This site poses a problem of mixed chemistry. Its strands place charged side chains close to aromatic and aliphatic ones, with helical methionines nearby, so a binder has to cover greasy surface without burying charges that lack a partner. The target is a DivIVA domain-containing protein from Bacillales, possibly just one domain of it, and the binder is an antibody Fv.

Target sequence: MFSRKKEARYAAGLNFDIENVEPFLHQVSRDFLDSGFNNKEIEGILSEIHLMKEDHEQKELGTFEVIFKGKPTNIRIIAEIHIEDDSKEVVLYFYSVKKLVKKIDKLMMQIGEELY

Starting heavy and light chains: VH: EVQLVESGPALVKPTQTLTLTCSFSGFSLSNSRLFISWIRQPPGKALEWLALIRRVGDLDYITYSSSLKTRLTISKDTSKSQVVLTMTNMDPVDTATYYCARILIGEVRPYHRLDLWGRGTLVTVSS VL: QPVLTQPPSASGTPGQRVTISCSGSSSKNVKFRFSWYQQVPGTAPKLLIYGKNKRHSGVPDRFSGSKSATSASLAISGLQSEDEADYYCAAFVFDGRQIWVFGGGTKLTVL

Folding the sequences together gives this model.
Amino acid sequence: MFSRKKEARYAAGLNFDIENVEPFLHQVSRDFLDSGFNNKEIEGILSEIHLMKEDHEQKELGTFEVIFKGKPTNIRIIAEIHIEDDSKEVVLYFYSVKKLVKKIDKLMMQIGEELY
Amino acid sequence: EVQLVESGPALVKPTQTLTLTCSFSGFSLSNSRLFISWIRQPPGKALEWLALIRRVGDLDYITYSSSLKTRLTISKDTSKSQVVLTMTNMDPVDTATYYCARILIGEVRPYHRLDLWGRGTLVTVSS
Amino acid sequence: QPVLTQPPSASGTPGQRVTISCSGSSSKNVKFRFSWYQQVPGTAPKLLIYGKNKRHSGVPDRFSGSKSATSASLAISGLQSEDEADYYCAAFVFDGRQIWVFGGGTKLTVL
Repeated sequence: MFSRKKEARYAAGLNFDIENVEPFLHQVSRDFLDSGFNNKEIEGILSEIHLMKEDHEQKELGTFEVIFKGKPTNIRIIAEIHIEDDSKEVVLYFYSVKKLVKKIDKLMMQIGEELY
Repeated sequence: EVQLVESGPALVKPTQTLTLTCSFSGFSLSNSRLFISWIRQPPGKALEWLALIRRVGDLDYITYSSSLKTRLTISKDTSKSQVVLTMTNMDPVDTATYYCARILIGEVRPYHRLDLWGRGTLVTVSS
Repeated sequence: QPVLTQPPSASGTPGQRVTISCSGSSSKNVKFRFSWYQQVPGTAPKLLIYGKNKRHSGVPDRFSGSKSATSASLAISGLQSEDEADYYCAAFVFDGRQIWVFGGGTKLTVL
């Protein structure tokens, strides 16, 4: 028996220059969350990304409690670094409830258009 | 032996939902460097990418062709080594050979490639 | 949306060198991670070239490739009659999401 719709976890992934991660997380908080990422959480995220060294290395950055539309909601973030020649980029995968991930996905596409 | 085999109906009526199964062997999707993708090809026309599914951490990551995403759902059955594609509201223009393929990322360089293809299954959409 | 453009046809005589171009375009500045596929009519596509100029296992040395950030080229030297097939370029692209794009294909005729 297959449960095709139940197996899908909603995620968005976008390739960032590392300096763009912090502004993106602030933008997600400002645009979509009643209570979003705090400064310690963002600093921890950036520190973990900085320590990643191997191409296509994946690392779970954490599960973060936020307030979305008045409800406590978890966001899991997994990072994957991509190294090509002399450049290091990071892909962030955001896993959360469907409505929030759709909003993050739209924002990531806007950011991708502006940065690439 | 590493292989992919597509299965599903050869004939579908307009408006029906198509369900295709990709059965794979000789590898695991727990390897985040291996993805499964669906591609189709209408008779005499070009290849068209439909969807992919991969592992990120202990979760799935799924993307769809933007023009078809409202009609497509991809999922996996971990107990059976299968990936399933559904496509709703079929139309005669969706008549095509549907391929299941594996995407591979190399460890030395991220050279994404479709290194293994199934033989394809022809789906005809007709009254 | 990213698009890959190939010439619809190409031709050569046995022993010649033939090149097939693939040009990527997008409204965004995206990287195209190209690969090339051979499709003999009635069969599934088969991987030829990936990365800059990496040949897939079992692919003869006479197949080679080159690329830039937005374009790729497949070269077939010492053309043989069995090289008559359709050739597709494809690319893996980060366009806010991880997606694939295929070119329209090139029908190669060996005269």

All structures and outcomes here are computed predictions, untested by experiment. Residues are numbered sequentially along each chain, without an antibody numbering scheme. Each trial is compared with the parent, the best design up to that point.

## Trial 1: heavy-chain V56F

Heavy-chain V56, in CDR-H2, rests against the target's I78 and Y93. What happens to predicted binding in the V56F variant?

It likely falls a long way, and the parent stays. The variant has no reliable bound arrangement to inspect. Phenylalanine is hydrophobic like valine but much larger, so a plausible explanation is that its ring does not fit against these strand residues.

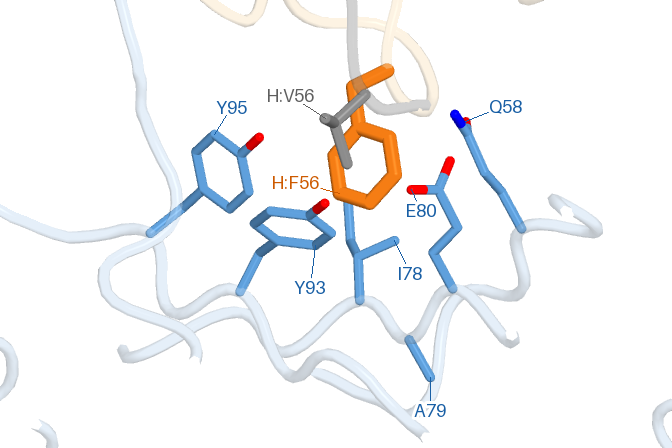
Heavy-chain V56F near target I78 and Y93, with the old side chain in gray, the new one in orange and target residues in blue. Each close-up shows one of several predicted models, with close polar atoms joined by dashes; a bond that most other predictions lack is treated as absent in the text.

## Trial 2: light-chain G96H

Light-chain G96, in CDR-L3, only grazes the target's G13, L14, D105 and M109. Is G96H bad news for modelled binding?

No, it is good news: predicted binding rises, and this variant becomes the parent. Histidine lies against the target's helical M109, while light-chain K28 gains contact with target Y116. The ring probably fills space that glycine leaves empty, and methionine's flexible, sulfur-containing side chain is a good partner for an aromatic face.

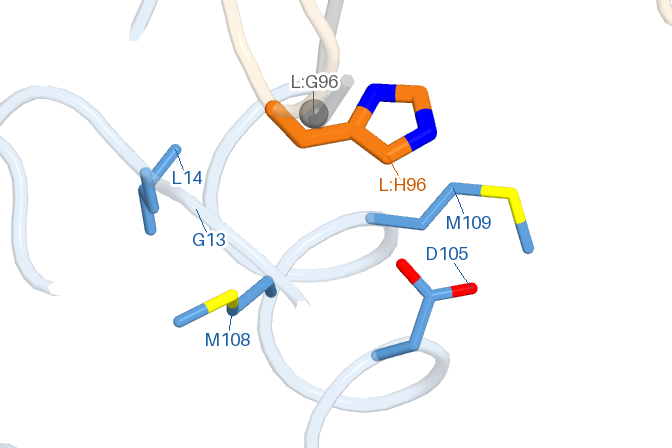
Light-chain G96H with target G13, L14, D105, M108 and M109.

## Trial 3: heavy-chain R54L and light-chain R97K

In CDR-H2, heavy-chain R54 forms a salt bridge with target E80 and a hydrogen bond to target Y93. In CDR-L3, light-chain R97 pairs with target D105. Do R54L and R97K together reduce the predicted affinity?

Yes, it seems to decrease sharply, and neither swap is kept. No trustworthy complex emerges. Leucine can supply neither of R54's polar bonds, whereas lysine retains R97's charge. That makes R54L the likelier culprit, although this trial cannot separate the two.

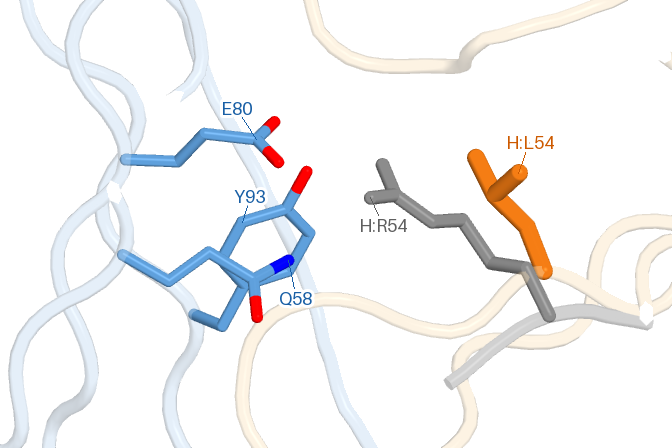
Heavy-chain R54L laid onto the parent's pose, with target Q58, E80 and Y93.

## Trial 4: heavy-chain P110I and light-chain H96K

Heavy-chain P110, in CDR-H3, sits against target D55, and light-chain H96 against target M109. Would P110I with H96K be a step backward?

Yes, predicted binding worsens greatly, and the parent stands. The variant's placement on the target is too uncertain to read contacts from. Losing proline may loosen CDR-H3, and lysine puts a flexible, charged chain where a ring meets methionine. Either change, or both, could be responsible.

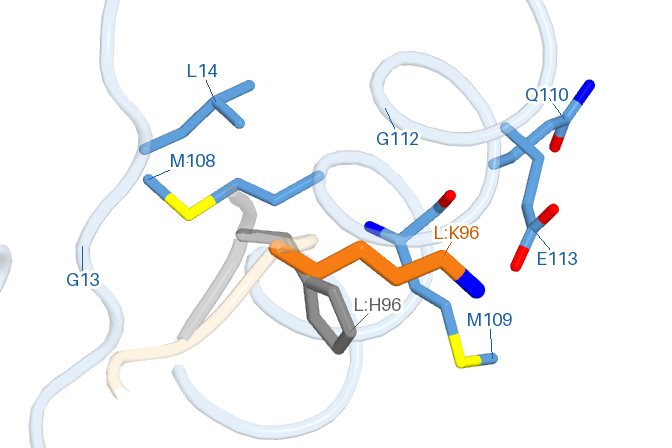
Light-chain H96K laid onto the parent's pose, with nearby target residues including M108, M109 and E113.

## Trial 5: heavy-chain R54M

The parent still has heavy-chain R54 bonded to target E80 and Y93. How would you characterise the impact of R54M on the modelled bound state?

It is predicted to be strongly destabilised, so the swap is dropped. Again there is no dependable pose. Methionine offers a long, flexible chain but no charge or hydrogen-bond donor, which suggests that reach alone is not enough. Here, changing R54 is sufficient for a large predicted loss.

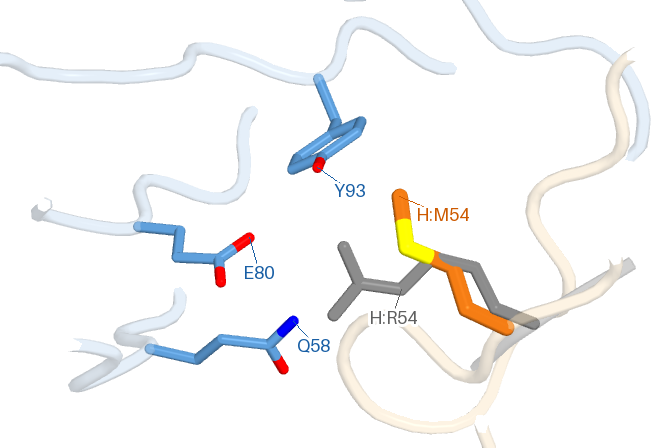
Heavy-chain R54M with target Q58, E80 and Y93.

## Trial 6: heavy-chain P110R

Heavy-chain P110 touches target D55, in a loop. Can you tell me whether P110R is expected to compromise binding?

Yes, predicted binding is compromised, and proline stays. Arginine lies against target E84 and forms a salt bridge with it, taking the place of the D55 contact, while light-chain R97 picks up target M109. These gains do not explain the decline. Perhaps proline's hold on the loop's shape is worth more than an added charge pair.

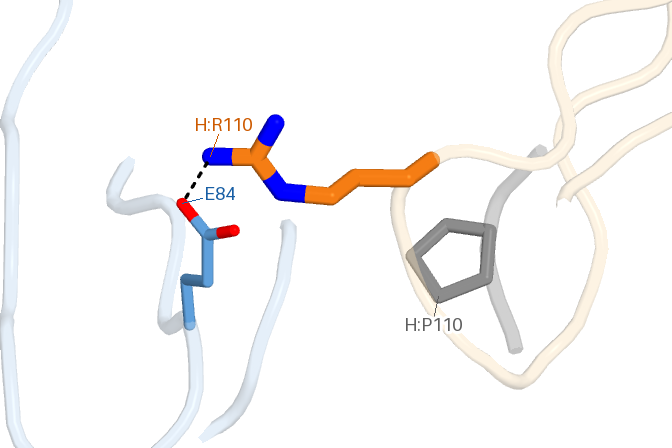
Heavy-chain P110R near target E84, with the parent laid onto the variant's pose.

## Trial 7: heavy-chain V56L

Heavy-chain V56 nestles against target I78 and Y93. What happens to predicted binding with V56L, which adds just one carbon?

It likely drops steeply, leaving the parent in place. No convincing docked structure is found. Leucine and phenylalanine both extend farther than valine and lack its branch next to the backbone, so this spot appears to select for compact shape as well as hydrophobicity.

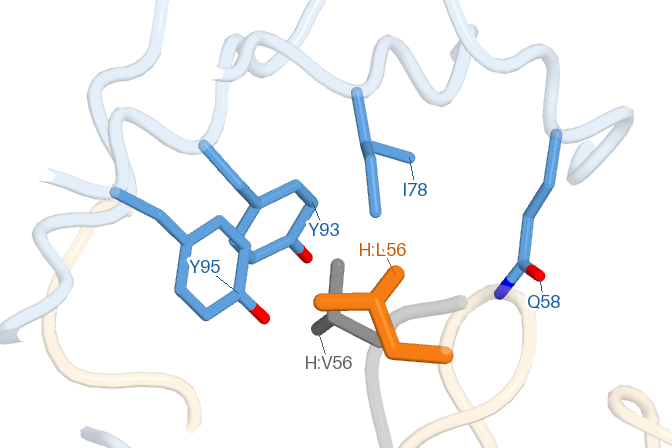
Heavy-chain V56L with target Q58, I78, Y93 and Y95.

## Trial 8: heavy-chain R54K

Heavy-chain R54 links target E80 and Y93 through its positively charged tip. Is R54K bad news for modelled binding?

No, it is neutral news: the prediction is about level, and the parent keeps arginine. Lysine reproduces both the E80 salt bridge and the Y93 hydrogen bond. Set beside the leucine and methionine variants, this suggests that the position needs a long, positive hydrogen-bond donor, and that either basic residue can serve.

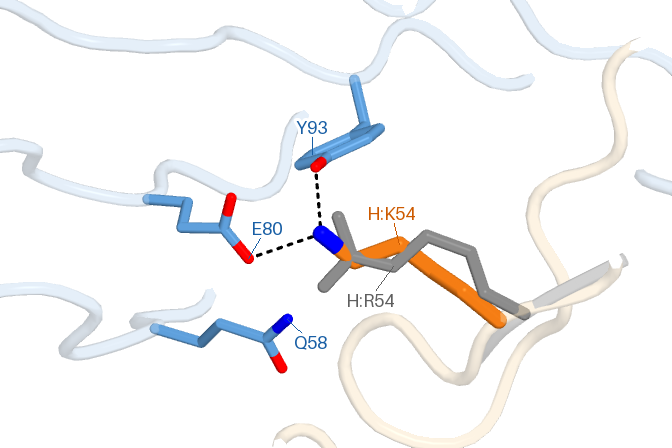
Heavy-chain R54K with target Q58, E80 and Y93.

## Trial 9: heavy-chain L59W and light-chain R33T

Heavy-chain L59, in CDR-H2, leans on target R76 and Y95. Light-chain R33, in CDR-L1, forms a salt bridge with target E84. Do L59W and R33T together reduce the predicted affinity?

Yes, it seems to decrease, and both are set aside. Tryptophan meets the same partners as leucine, while threonine makes no lasting target contact. Light-chain V30 gains target Y116 as light-chain K28 loses it, and light-chain F94 loses target V91. The missing salt bridge and shifted light-chain contacts are plausible causes, but tryptophan's bulk may also contribute.

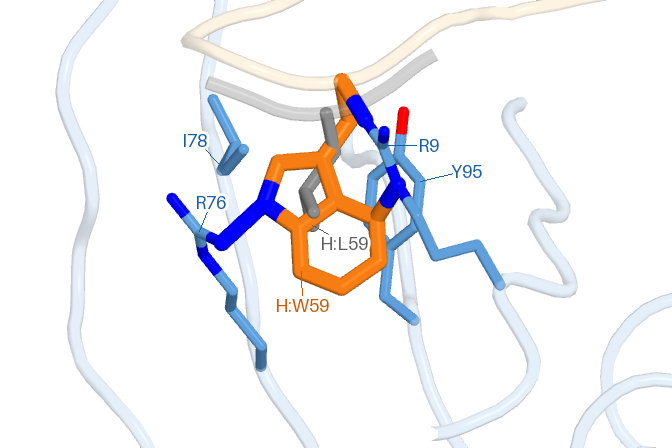
Heavy-chain L59W with target R9, R76, I78 and Y95.

## Trial 10: heavy-chain G57L

Heavy-chain G57, in CDR-H2, hydrogen-bonds to target Q58 through its backbone. Would G57L be a step backward?

No, it is a predicted step forward, and the variant is the new parent. The backbone bond survives, and leucine now lies across target Q58, K59, E60 and I78. It probably helps by covering isoleucine and the nonpolar portions of the polar residues, adding buried surface while keeping what glycine provides.

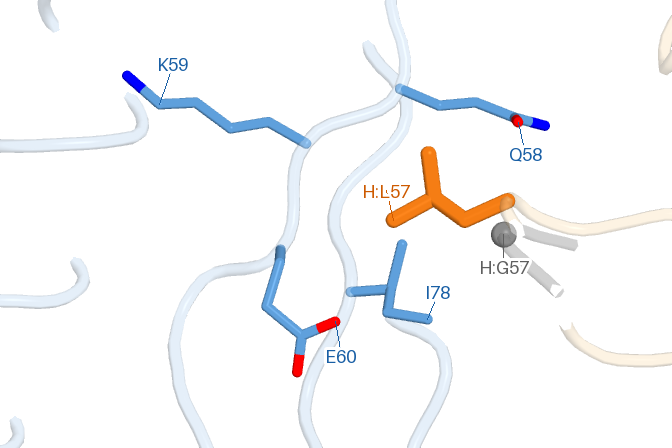
Heavy-chain G57L with target Q58, K59, E60 and I78.

## Trial 11: heavy-chain D60Y and light-chain D95Y

Heavy-chain D60, in CDR-H2, makes a backbone hydrogen bond to target Y95. Light-chain D95, in CDR-L3, merely brushes target N15. How would you characterise the impact of D60Y and D95Y on the modelled bound state?

It is predicted to be stabilised, and both swaps carry forward. Heavy-chain Y60 keeps the backbone bond, light-chain Y95 only skims target E113, and heavy-chain P110 loses a contact with target H56. The contacts do not account for the gain. Removing two negative charges may ease the approach to an acid-rich surface, but neither swap can be credited alone.

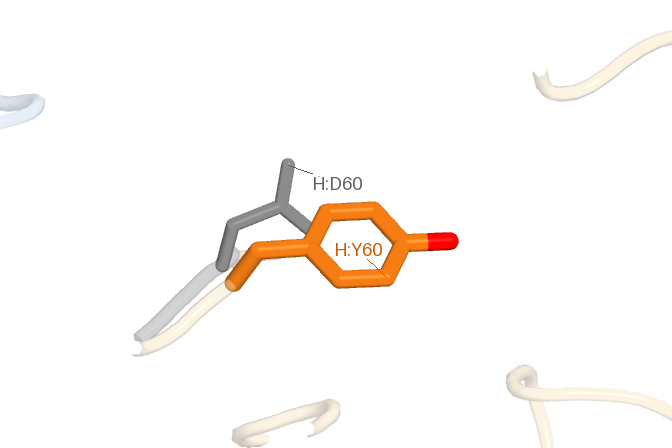
Heavy-chain D60Y, with no target residue close enough to be drawn.

## Trial 12: heavy-chain L57R

Heavy-chain L57 keeps its backbone bond to target Q58 and covers that residue along with K59, E60 and I78. Can you tell me whether L57R is expected to compromise binding?

Yes, predicted binding is severely compromised, so leucine remains. The model cannot settle on a credible complex. Although target E60 might seem an inviting partner, arginine would also bring its charge near K59 and the hydrophobic I78. A smaller, nonpolar side chain appears to suit this patch better.

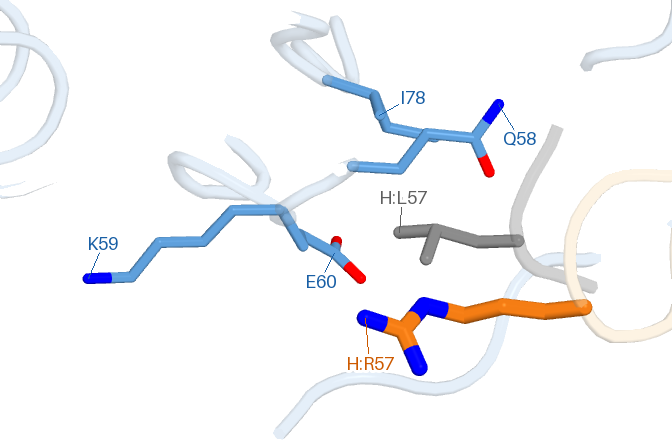
Heavy-chain L57R laid onto the parent's pose, with target Q58, K59, E60 and I78.

## Trial 13: heavy-chain Y60M

Heavy-chain Y60 engages target Y95 through its backbone. What happens to predicted binding in the Y60M variant?

It likely stays put, and the parent retains tyrosine. Methionine makes the same backbone bond, so the aromatic ring seems dispensable. Both residues are uncharged, which fits the idea that shedding aspartate helps, without proving it.

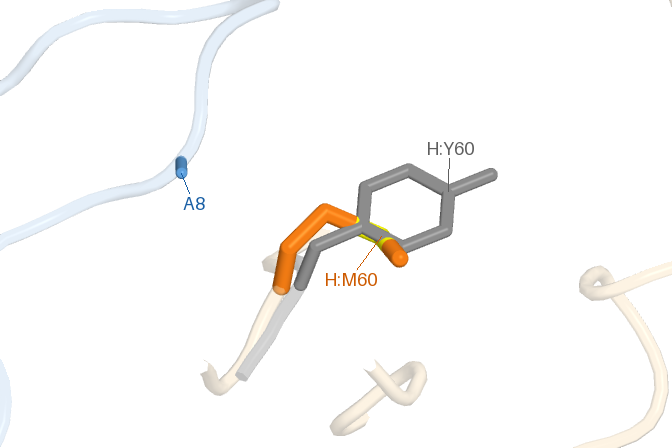
Heavy-chain Y60M near target A8.

## Trial 14: light-chain R97N

In the current parent, light-chain R97 has only glancing contact with target G13 and D105. Is R97N bad news for modelled binding?

No, the prediction hardly moves, and the parent is unchanged. Asparagine brushes the same residues. The D105 salt bridge of an earlier parent is already absent here, which may be why the positive charge can go at little cost.

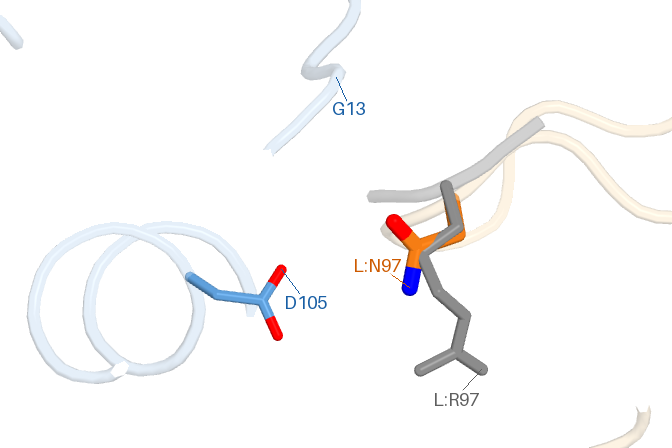
Light-chain R97N with target G13 and D105.

## The resulting design

The best design overall comes from trial 11 and carries heavy-chain G57L and D60Y with light-chain D95Y and G96H. It is predicted to bind far better than the starting design, with a confidently modelled interface.

Final heavy and light chains: VH: EVQLVESGPALVKPTQTLTLTCSFSGFSLSNSRLFISWIRQPPGKALEWLALIRRVLDLYYITYSSSLKTRLTISKDTSKSQVVLTMTNMDPVDTATYYCARILIGEVRPYHRLDLWGRGTLVTVSS VL: QPVLTQPPSASGTPGQRVTISCSGSSSKNVKFRFSWYQQVPGTAPKLLIYGKNKRHSGVPDRFSGSKSATSASLAISGLQSEDEADYYCAAFVFYHRQIWVFGGGTKLTVL

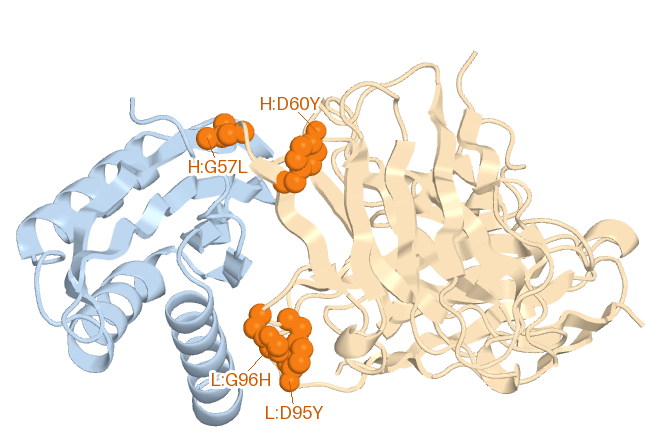
The whole final complex, with the target in pale blue, the binder in pale orange and the side chains that differ from the start as orange spheres.

## What this target wants

The predictions favor a closely fitted CDR-H2 against the target's strands. Heavy-chain position 54 calls for arginine or lysine to meet target E80 and Y93, position 56 for compact valine against I78 and Y93, and position 57 for leucine across Q58 to E60 and I78. Heavy-chain position 60 bonds through its backbone and accepts tyrosine or methionine. In CDR-L3, histidine is favored at light-chain position 96, where it ends up against target M108 and M109, while position 97 tolerates asparagine.

Other modelled contacts support this core, though none is tested in isolation. Heavy-chain D58 and L59 meet target R76, heavy-chain Y61 and light-chain Q98 meet Y93, and heavy-chain R33 and I105 meet H56. Light-chain K28 and N29 hold target Y116, and light-chain F94 covers N15, H82 and V91. Light-chain K31 and R33 both pair with target E89 in the final model.

On the heavy chain, the predictions argue against a nonpolar residue at 54, extra bulk at 56, and arginine at 57 or in place of P110. They favor filling room beside nonpolar target surface while preserving the existing polar bonds, and they show that a new salt bridge does not guarantee a better design.